Substitutions in a nanobody against a Halomonas DsrE family protein

The starting design was a 117-residue nanobody (VHH) modelled against a DsrE family protein from Halomonas, possibly a single domain of it.

Target: MVDDVSRLITLSRAPYDSNTLREGLDVALVAAAFGEPVTLLFQGQGVLALVKDQAAGAPGQKAVHPILAMLEMYDIDELLVAEESLLRLGLAAEQLIPAAQVISNAELAALYRGGRDILHF

Starting design: QVQLVESGGGLVQAGDSLRLSCAASGRKISSIYAGWFRQAPGKERERVASINLLTGSTDYADSVKGRFTISRDNAKRTLYLQMNTLKPEDTAVYYCAAQRWGEWSYWGQGTQVTVSS

Modelled complex:
Amino acid sequence: MVDDVSRLITLSRAPYDSNTLREGLDVALVAAAFGEPVTLLFQGQGVLALVKDQAAGAPGQKAVHPILAMLEMYDIDELLVAEESLLRLGLAAEQLIPAAQVISNAELAALYRGGRDILHF
Amino acid sequence: QVQLVESGGGLVQAGDSLRLSCAASGRKISSIYAGWFRQAPGKERERVASINLLTGSTDYADSVKGRFTISRDNAKRTLYLQMNTLKPEDTAVYYCAAQRWGEWSYWGQGTQVTVSS
């Protein structure tokens, strides 16, 4: 069923901190456009890119949310979020957009131990 | 595009075993969860078994625990359901499914399993 040769792109920088998160998303879009399966993992402050649009709490979303919409158009299947990162930021899963899938520490470890090509941003 | 195609269904007698297969074709997908669902006439579709494709952890409906086993073969892009000790109440159309964005979004067309007494 599932081939674990998907490209794993990790996104750890806040969307408002630098261009790094956006560069990682652009790499994901290019890979998807060439038909390669892509898995996105948001961890650390990168999780802030997935917070629902809120009046007070949406820093940098203007630069990121259009790109997230494009990811859906390119059939990028997973927007994974490290549970530990949510807890450290004091966020609940309900505060994230519906496409976000929170994964446990065990799932995160398994993801890193797979045979995937990994790109860190 | 991703396509899921089930096979292995058929008519069997109570107590028999049957193995269903689900082949994925087209673009590779990175789903965390895959599973088997079934729908008997006049009933709602129910989850039979699921597998976490990262950890290998499995979950089963109470009605099939100990009799059914879900497994995968990553090299063949194939999901399996081994069904042992089949009962007439297992009669249903069986569907392979995989999640996208936390939802069961990829579905096969289904394969009929009929268990006669």
């Amino acid at each position: 069923m599932v081939d674990d040769v998907s490209r794993l792109i990790t996104l750890s920088r806040a969307p408002y901190d630098s261009n790094t998160l956006r560069e990682g998303l652009d790499v994901a879009l290019v890979a998807a456009a060439f038909g390669e399966p892509v898995t996105l993992l948001f961890q650390g402050q990168g999780v802030l890119a997935l917070v629902k649009d809120q009046a007070a709490g949406a820093p940098g979303q203007k630069a990121v949310h259009p790109i997230l919409a494009m990811l859906e158009m390119y059939d990028i299947d997973e927007l994974l979020v490290a549970e530990e990162s949510l807890l450290r930021l004091g966020l609940a899963a309900e505060q994230l957009i519906p496409a976000a899938q929170v994964i446990s520490n065990a799932e995160l470890a398994a993801l890193y131990r797979g045979g995937r090509d990994i790109l860190h941003f | 595009q991703v396509q899921l195609v089930e096979s292995g269904g058929g008519l069997v007698q109570a107590g028999d075993s049957l193995r269903l297969s689900c082949a994925a074709s087209g673009r590779k997908i990175s789903s965390i969860y895959a599973g088997w669902f079934r729908q008997a006439p006049g009933k709602e579709r129910e989850r039979v078994a699921s597998i976490n494709l990262l950890t290998g952890s499995t979950d089963y409906a109470d009605s099939v625990k100990g009799r059914f086993t879900i497994s995968r073969d990553n090299a063949k892009r194939t999901l399996y359901l081994q069904m042992n000790t089949l009962k007439p109440e297992d009669t249903a159309v069986y569907y392979c499914a995989a999640q996208r964005w936390g939802e069961w979004s990829y579905w096969g067309q289904g394969t009929q399993v009929t268990v006669s007494s």

Numbering runs sequentially along each chain, not by an antibody scheme. The binder's CDR1 and CDR3 met around target D77 and E78, in an acidic loop and the strand following it. CDR2 lay against the helix carrying target E107 and L111, while the framework touched the target's N-terminus. All structures and outcomes here came from computational prediction, and none was measured in an assay.

The first mutant was W101S, in CDR3. The tryptophan had rested on target E72, I76, D77 and A99, with a backbone-to-backbone hydrogen bond to D77. Predicted affinity after W101S stood about level with that of the starting design. Serine gave up those contacts and bonded to target E78 through the backbone, suggesting that the large ring had contributed little overall.

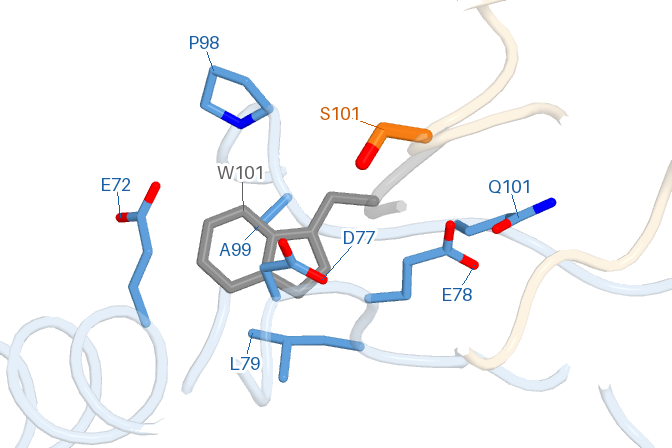
W101S near target E72, D77, E78 and A99, with the old side chain gray, the new one orange and target residues blue. These views use one predicted model apiece and draw its polar contacts as dashes; only those that persist from model to model count as bonds in the text.

W101L replaced the same tryptophan, on the target's acidic loop, with leucine. Due to W101L, the modelled interaction was reinforced. Leucine kept the backbone bond to target D77 and reached L71, E78 and L79, probably fitting this partly nonpolar patch better. The mutant became the working design.

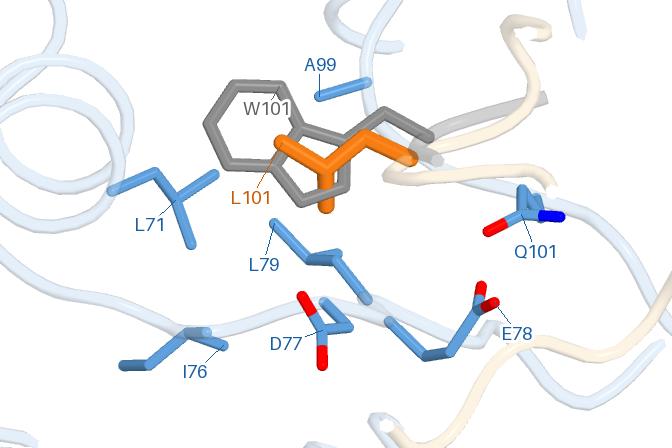
W101L with target L71, D77, E78 and L79.

L101F put an aromatic ring where leucine had touched target L71 and D77 through L79. The mutant was predicted to be about as good a binder as the working design. Phenylalanine also reached target L79 and preserved the backbone bond to D77, so these shared features may have mattered more than shape. Leucine stayed.

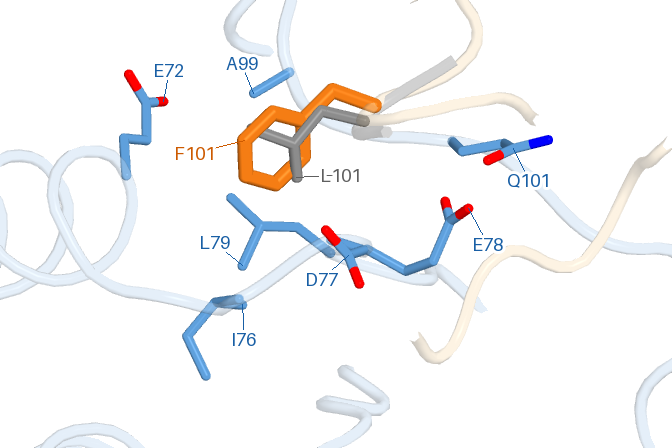
L101F with target E72, I76, D77, L79 and A99.

K28N changed a CDR1 lysine lying against target D3 and P37. Grafting it onto the working design loosened the predicted grip. Asparagine touched both residues and hydrogen-bonded to D3, but binder R77 lost its salt bridge to that aspartate. A positive charge may suit this spot better.

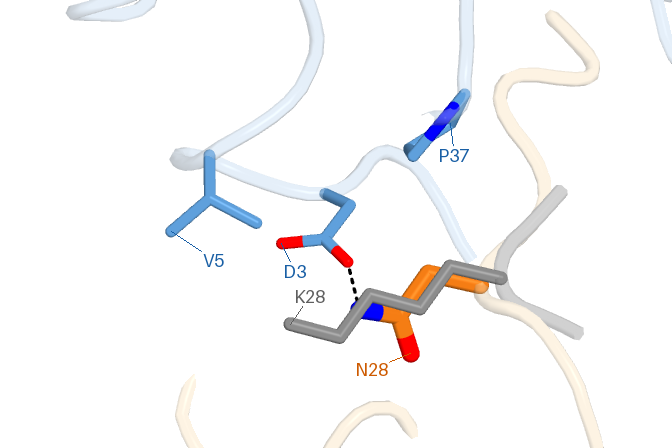
K28N with target D3, V5 and P37.

G102D added an acidic side chain to a CDR3 glycine whose backbone bonded to target Q101. It rendered the binder far less potent in the prediction. No reliable pose emerged, so the contacts could not be read. Crowding, backbone strain or repulsion from the acidic surface were all plausible.

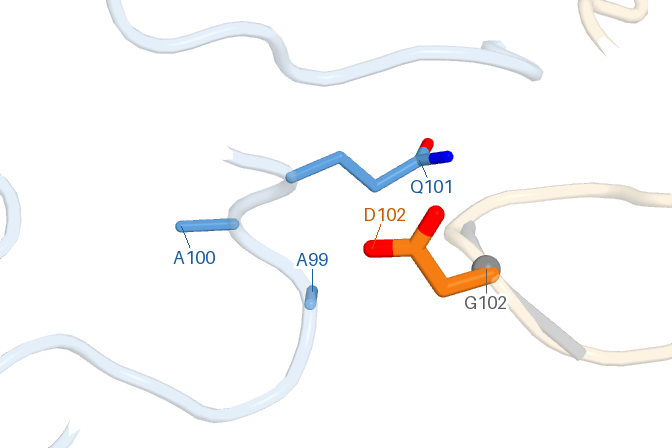
G102D laid onto the earlier design's pose, near target A99, A100 and Q101.

Q99M altered a CDR3 glutamine that only grazed target E78 and Q101. It was predicted to be roughly neutral for binding. Methionine remained just as peripheral, which probably explained the indifference, and it was not kept.

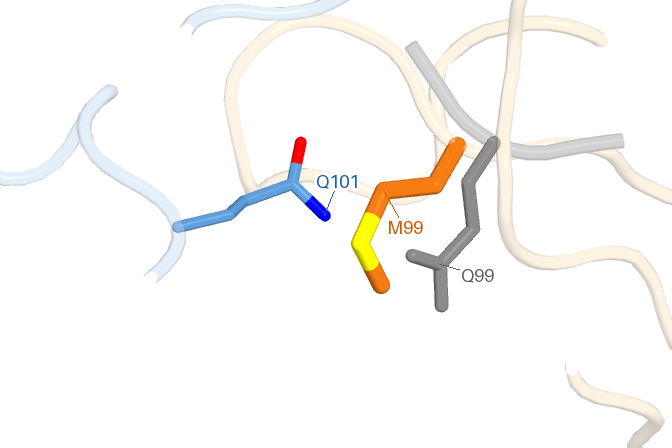
Q99M beside target Q101.

L54F enlarged the CDR2 leucine resting on target E107 and L111. Computed affinity fell below that of the working design. Phenylalanine kept target L111 but exchanged E107 for L80, hinting that the ring sat less well against the helix.

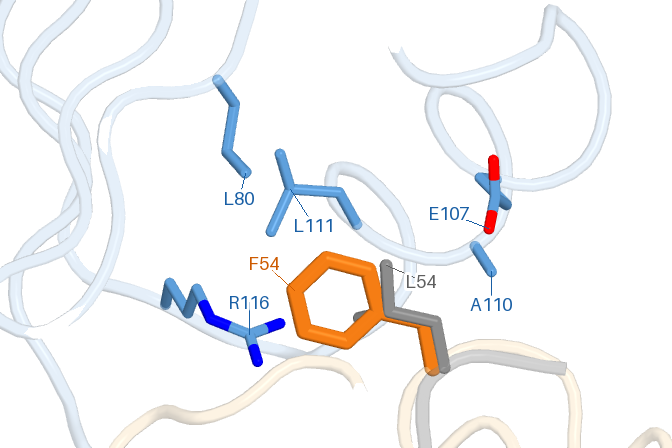
L54F with target L80, E107 and L111.

Y33R replaced a CDR1 tyrosine that by now scarcely reached target E107. The substitution strengthened the modelled interaction. Arginine formed a salt bridge with that glutamate, which likely outweighed the loss of polar contacts at binder R77 and G102. Y33R joined W101L in the working design.

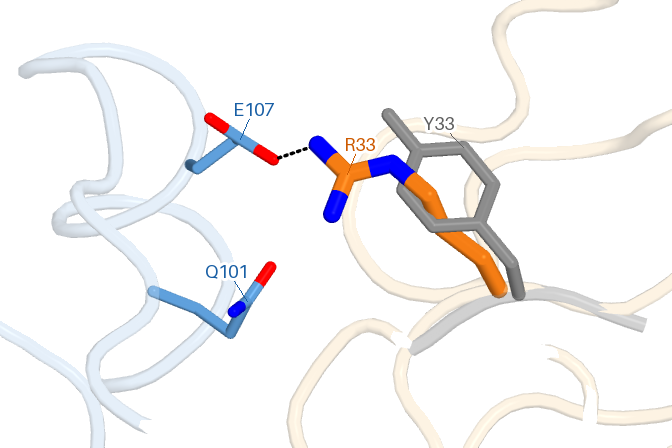
Y33R with target Q101 and E107.

S30T added a methyl group to a CDR1 serine that hydrogen-bonded to the backbone of target V38 and, through its own backbone, to D77. The mutant was a better predicted binder than the working design. Threonine lost the V38 bond, kept the D77 bond and settled against target P37, whose nonpolar ring plausibly suited the methyl. S30T was carried forward.

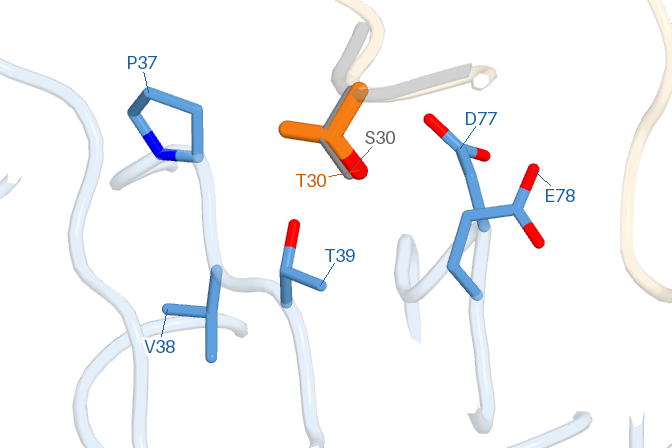
S30T with target P37, V38 and D77.

Y106Q replaced the CDR3 tyrosine that lay against target D77 and hydrogen-bonded to it. In the model, this greatly loosened the working design's grip. Glutamine made no lasting contact, and binder K28 and T30 both came off target P37. The tyrosine may have steadied the wider interface.

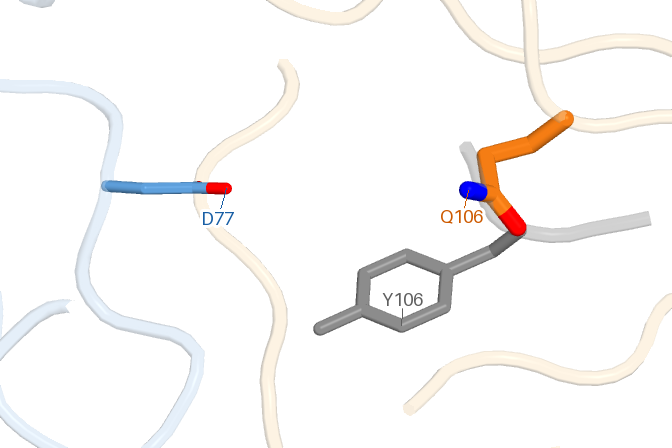
Y106Q beside target D77.

L101H placed histidine where leucine now touched target D77, E78, L79 and A99. The binder was expected to be much less potent as a result. Histidine shifted toward target P98, losing L79 and the backbone bond to D77, as serine had at this position. A polar residue apparently could not hold the arrangement shared by leucine and phenylalanine.

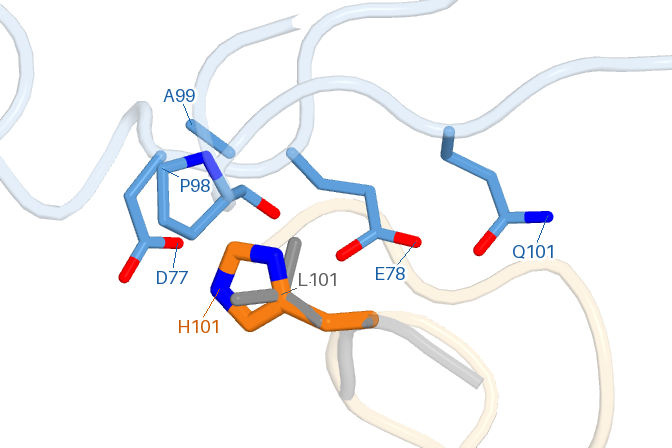
L101H near target D77, E78, P98 and A99, with the old binder laid onto the new pose.

Y106K put a positive charge in place of the tyrosine bonded to target D77. It was predicted to be detrimental to binding. Despite its complementary charge, lysine found no stable partner. Together with the glutamine mutant, this suggested that the tyrosine's rigid ring and positioned hydroxyl were what counted.

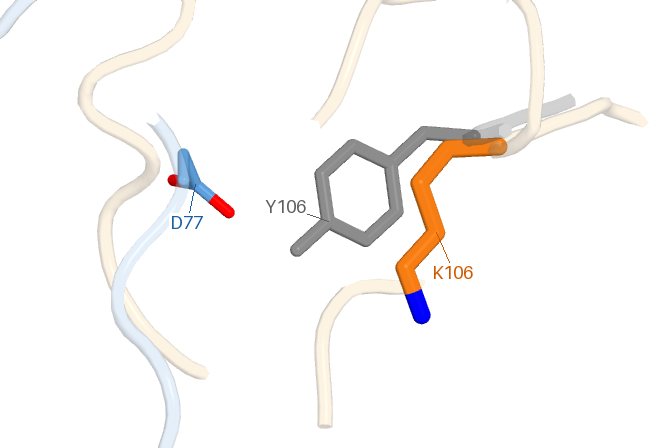
Y106K beside target D77.

S31N changed a CDR1 serine in faint contact with target D77 and E78. Predicted affinity stood far below that of the working design. Asparagine touched the same residues just as lightly, and the contacts did not explain the drop.

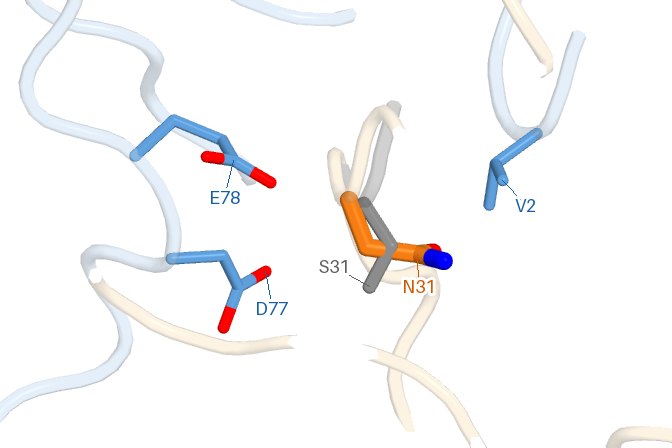
S31N with target V2, D77 and E78.

R27Y replaced a CDR1 arginine that, in the working design, formed salt bridges with target D75 and D77 and bonded to the D75 backbone. The modelled interaction was severely undermined. Tyrosine touched target G35 instead of either aspartate, so the lost charge pairing was the likely cause.

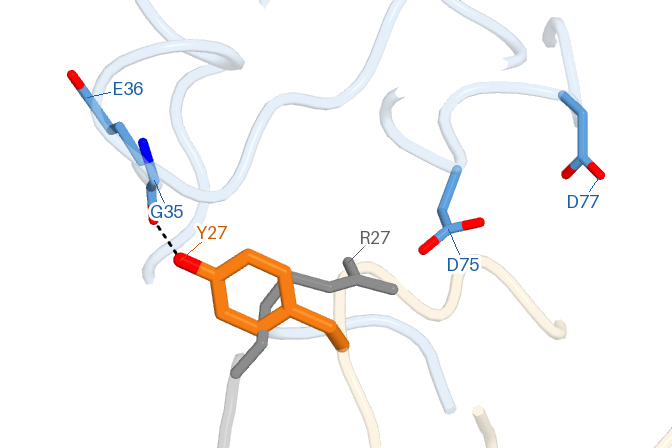
R27Y with target G35, E36, D75 and D77.

G102N introduced a neutral side chain at the CDR3 glycine, now only brushing target Q101. The mutant was a far worse predicted binder than the working design. Asparagine gained no real contact, while binder T30 and I32 lost their backbone bonds to target D77 and E78. Since aspartate had also fared badly, the loop probably needed glycine's small size or flexibility.

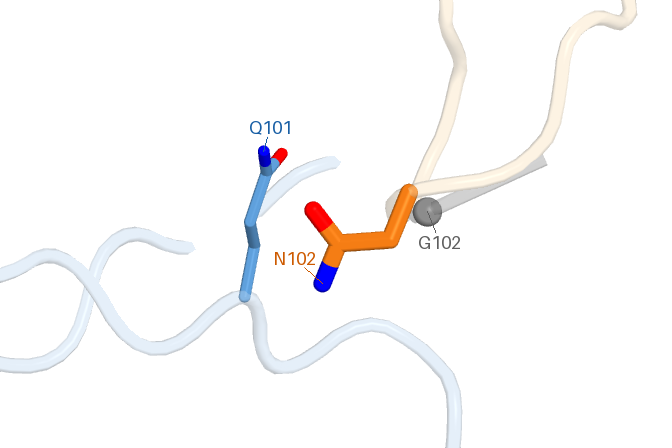
G102N beside target Q101, with the old binder laid onto the new pose.

R27N put a short amide in place of the arginine bridging target D75 and D77. Grafting it on weakened the computed grip. Asparagine still hydrogen-bonded to target D75, perhaps limiting the damage compared with tyrosine, but offered no salt bridge.

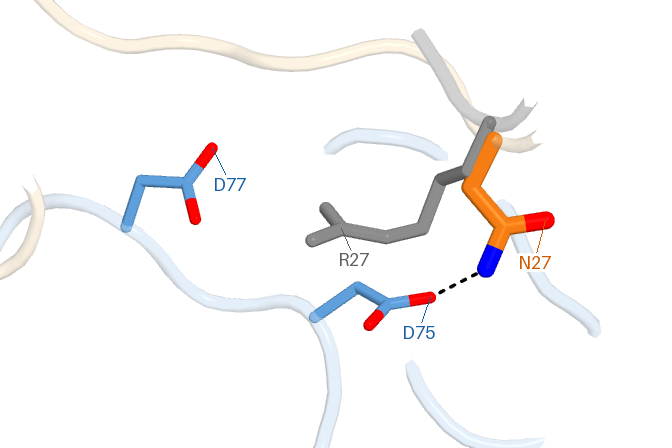
R27N with target D75 and D77.

R27H exchanged that same bridging arginine for histidine. It left the binder less potent in the prediction. Histidine merely leaned on target D75, and binder R33 lost its salt bridge to target E107. Every replacement at this position pointed to a need for arginine's charge and reach.

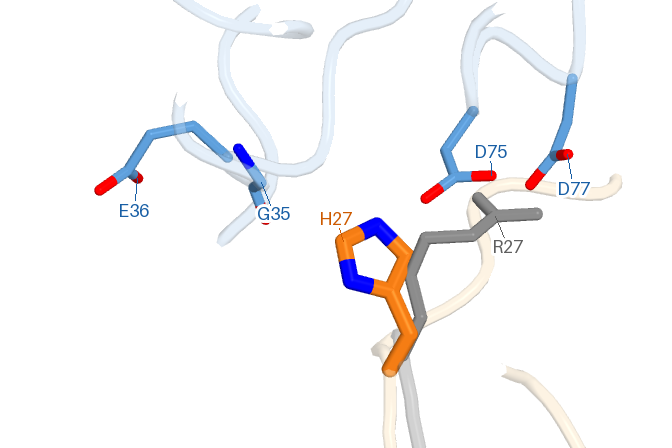
R27H with target G35, E36, D75 and D77.

R100N shortened a CDR3 arginine that paired with target D77 and bonded to the backbone of target Y74 and I76. It was predicted to harm binding. Asparagine hardly reached I76 or D77, presumably being too short, and uncharged, to engage the loop.

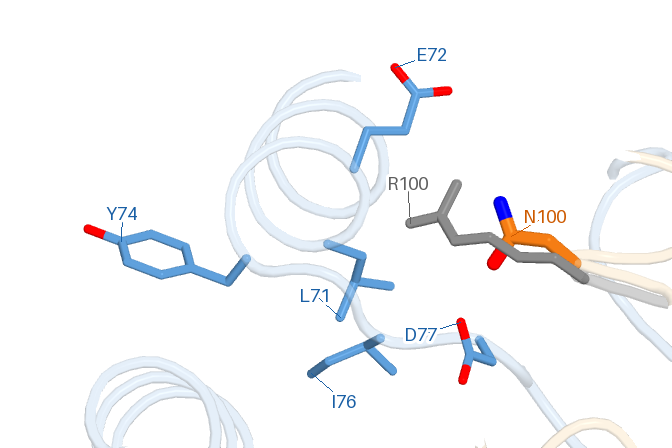
R100N with target Y74, I76 and D77.

L54F was tried again, now alongside R33 and T30, with the leucine still on target E107 and L111. Predicted affinity fell far below that of the working design. Phenylalanine once more left target E107, this time touching A110 and L111, and binder K28 came off target P37. The ring again seemed a poor fit, though the contacts did not clearly explain the larger penalty.

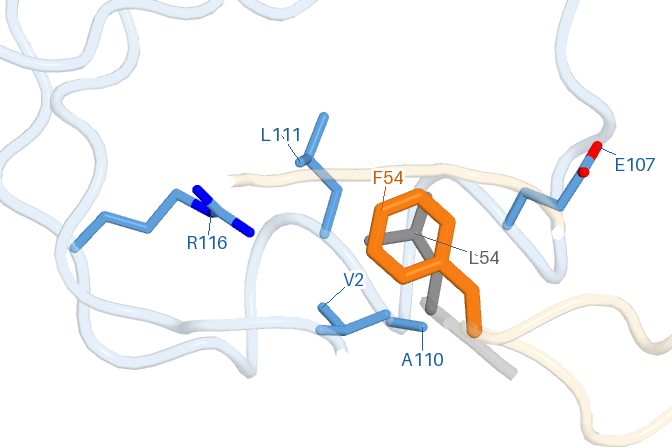
L54F with target E107, A110 and L111.

The best design overall carried S30T, Y33R and W101L. It was predicted to bind far better than the starting design, with a confidently modelled interface.

Final design: QVQLVESGGGLVQAGDSLRLSCAASGRKITSIRAGWFRQAPGKERERVASINLLTGSTDYADSVKGRFTISRDNAKRTLYLQMNTLKPEDTAVYYCAAQRLGEWSYWGQGTQVTVSS

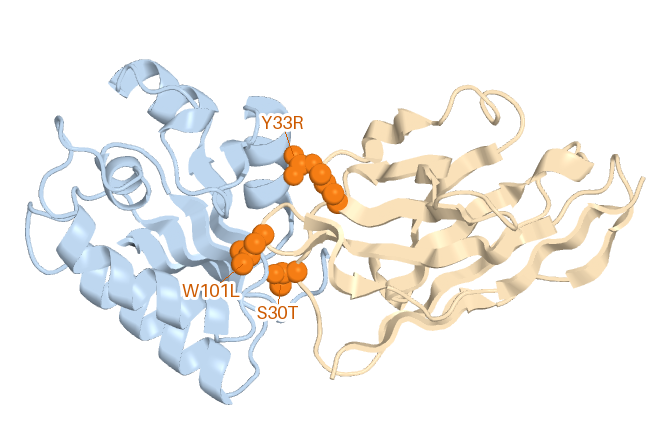
The whole final complex, with the target pale blue, the binder pale orange and side chains that differ from the start as orange spheres.

The predictions favored a binder centred on target D77 and its neighbours. Binder R27 and R100 supplied long, positive side chains to that acidic loop, Y106 added a ring and a hydrogen bond, and the backbones of T30, I32 and L101 bonded to target D77 and E78. Farther out, the models preferred arginine at binder position 33 for target E107 and lysine at 28 for target D3. Nonpolar contacts were best served by leucine or phenylalanine at 101 against target L79, threonine at 30 against target P37, and leucine at 54 against target L111.

The predictions argued against neutral replacements for R27, K28 or R100, flexible polar residues at 106, histidine at 101 and phenylalanine at 54. They also favored keeping S31 and G102 small, although both barely met the target, whereas position 99 tolerated methionine.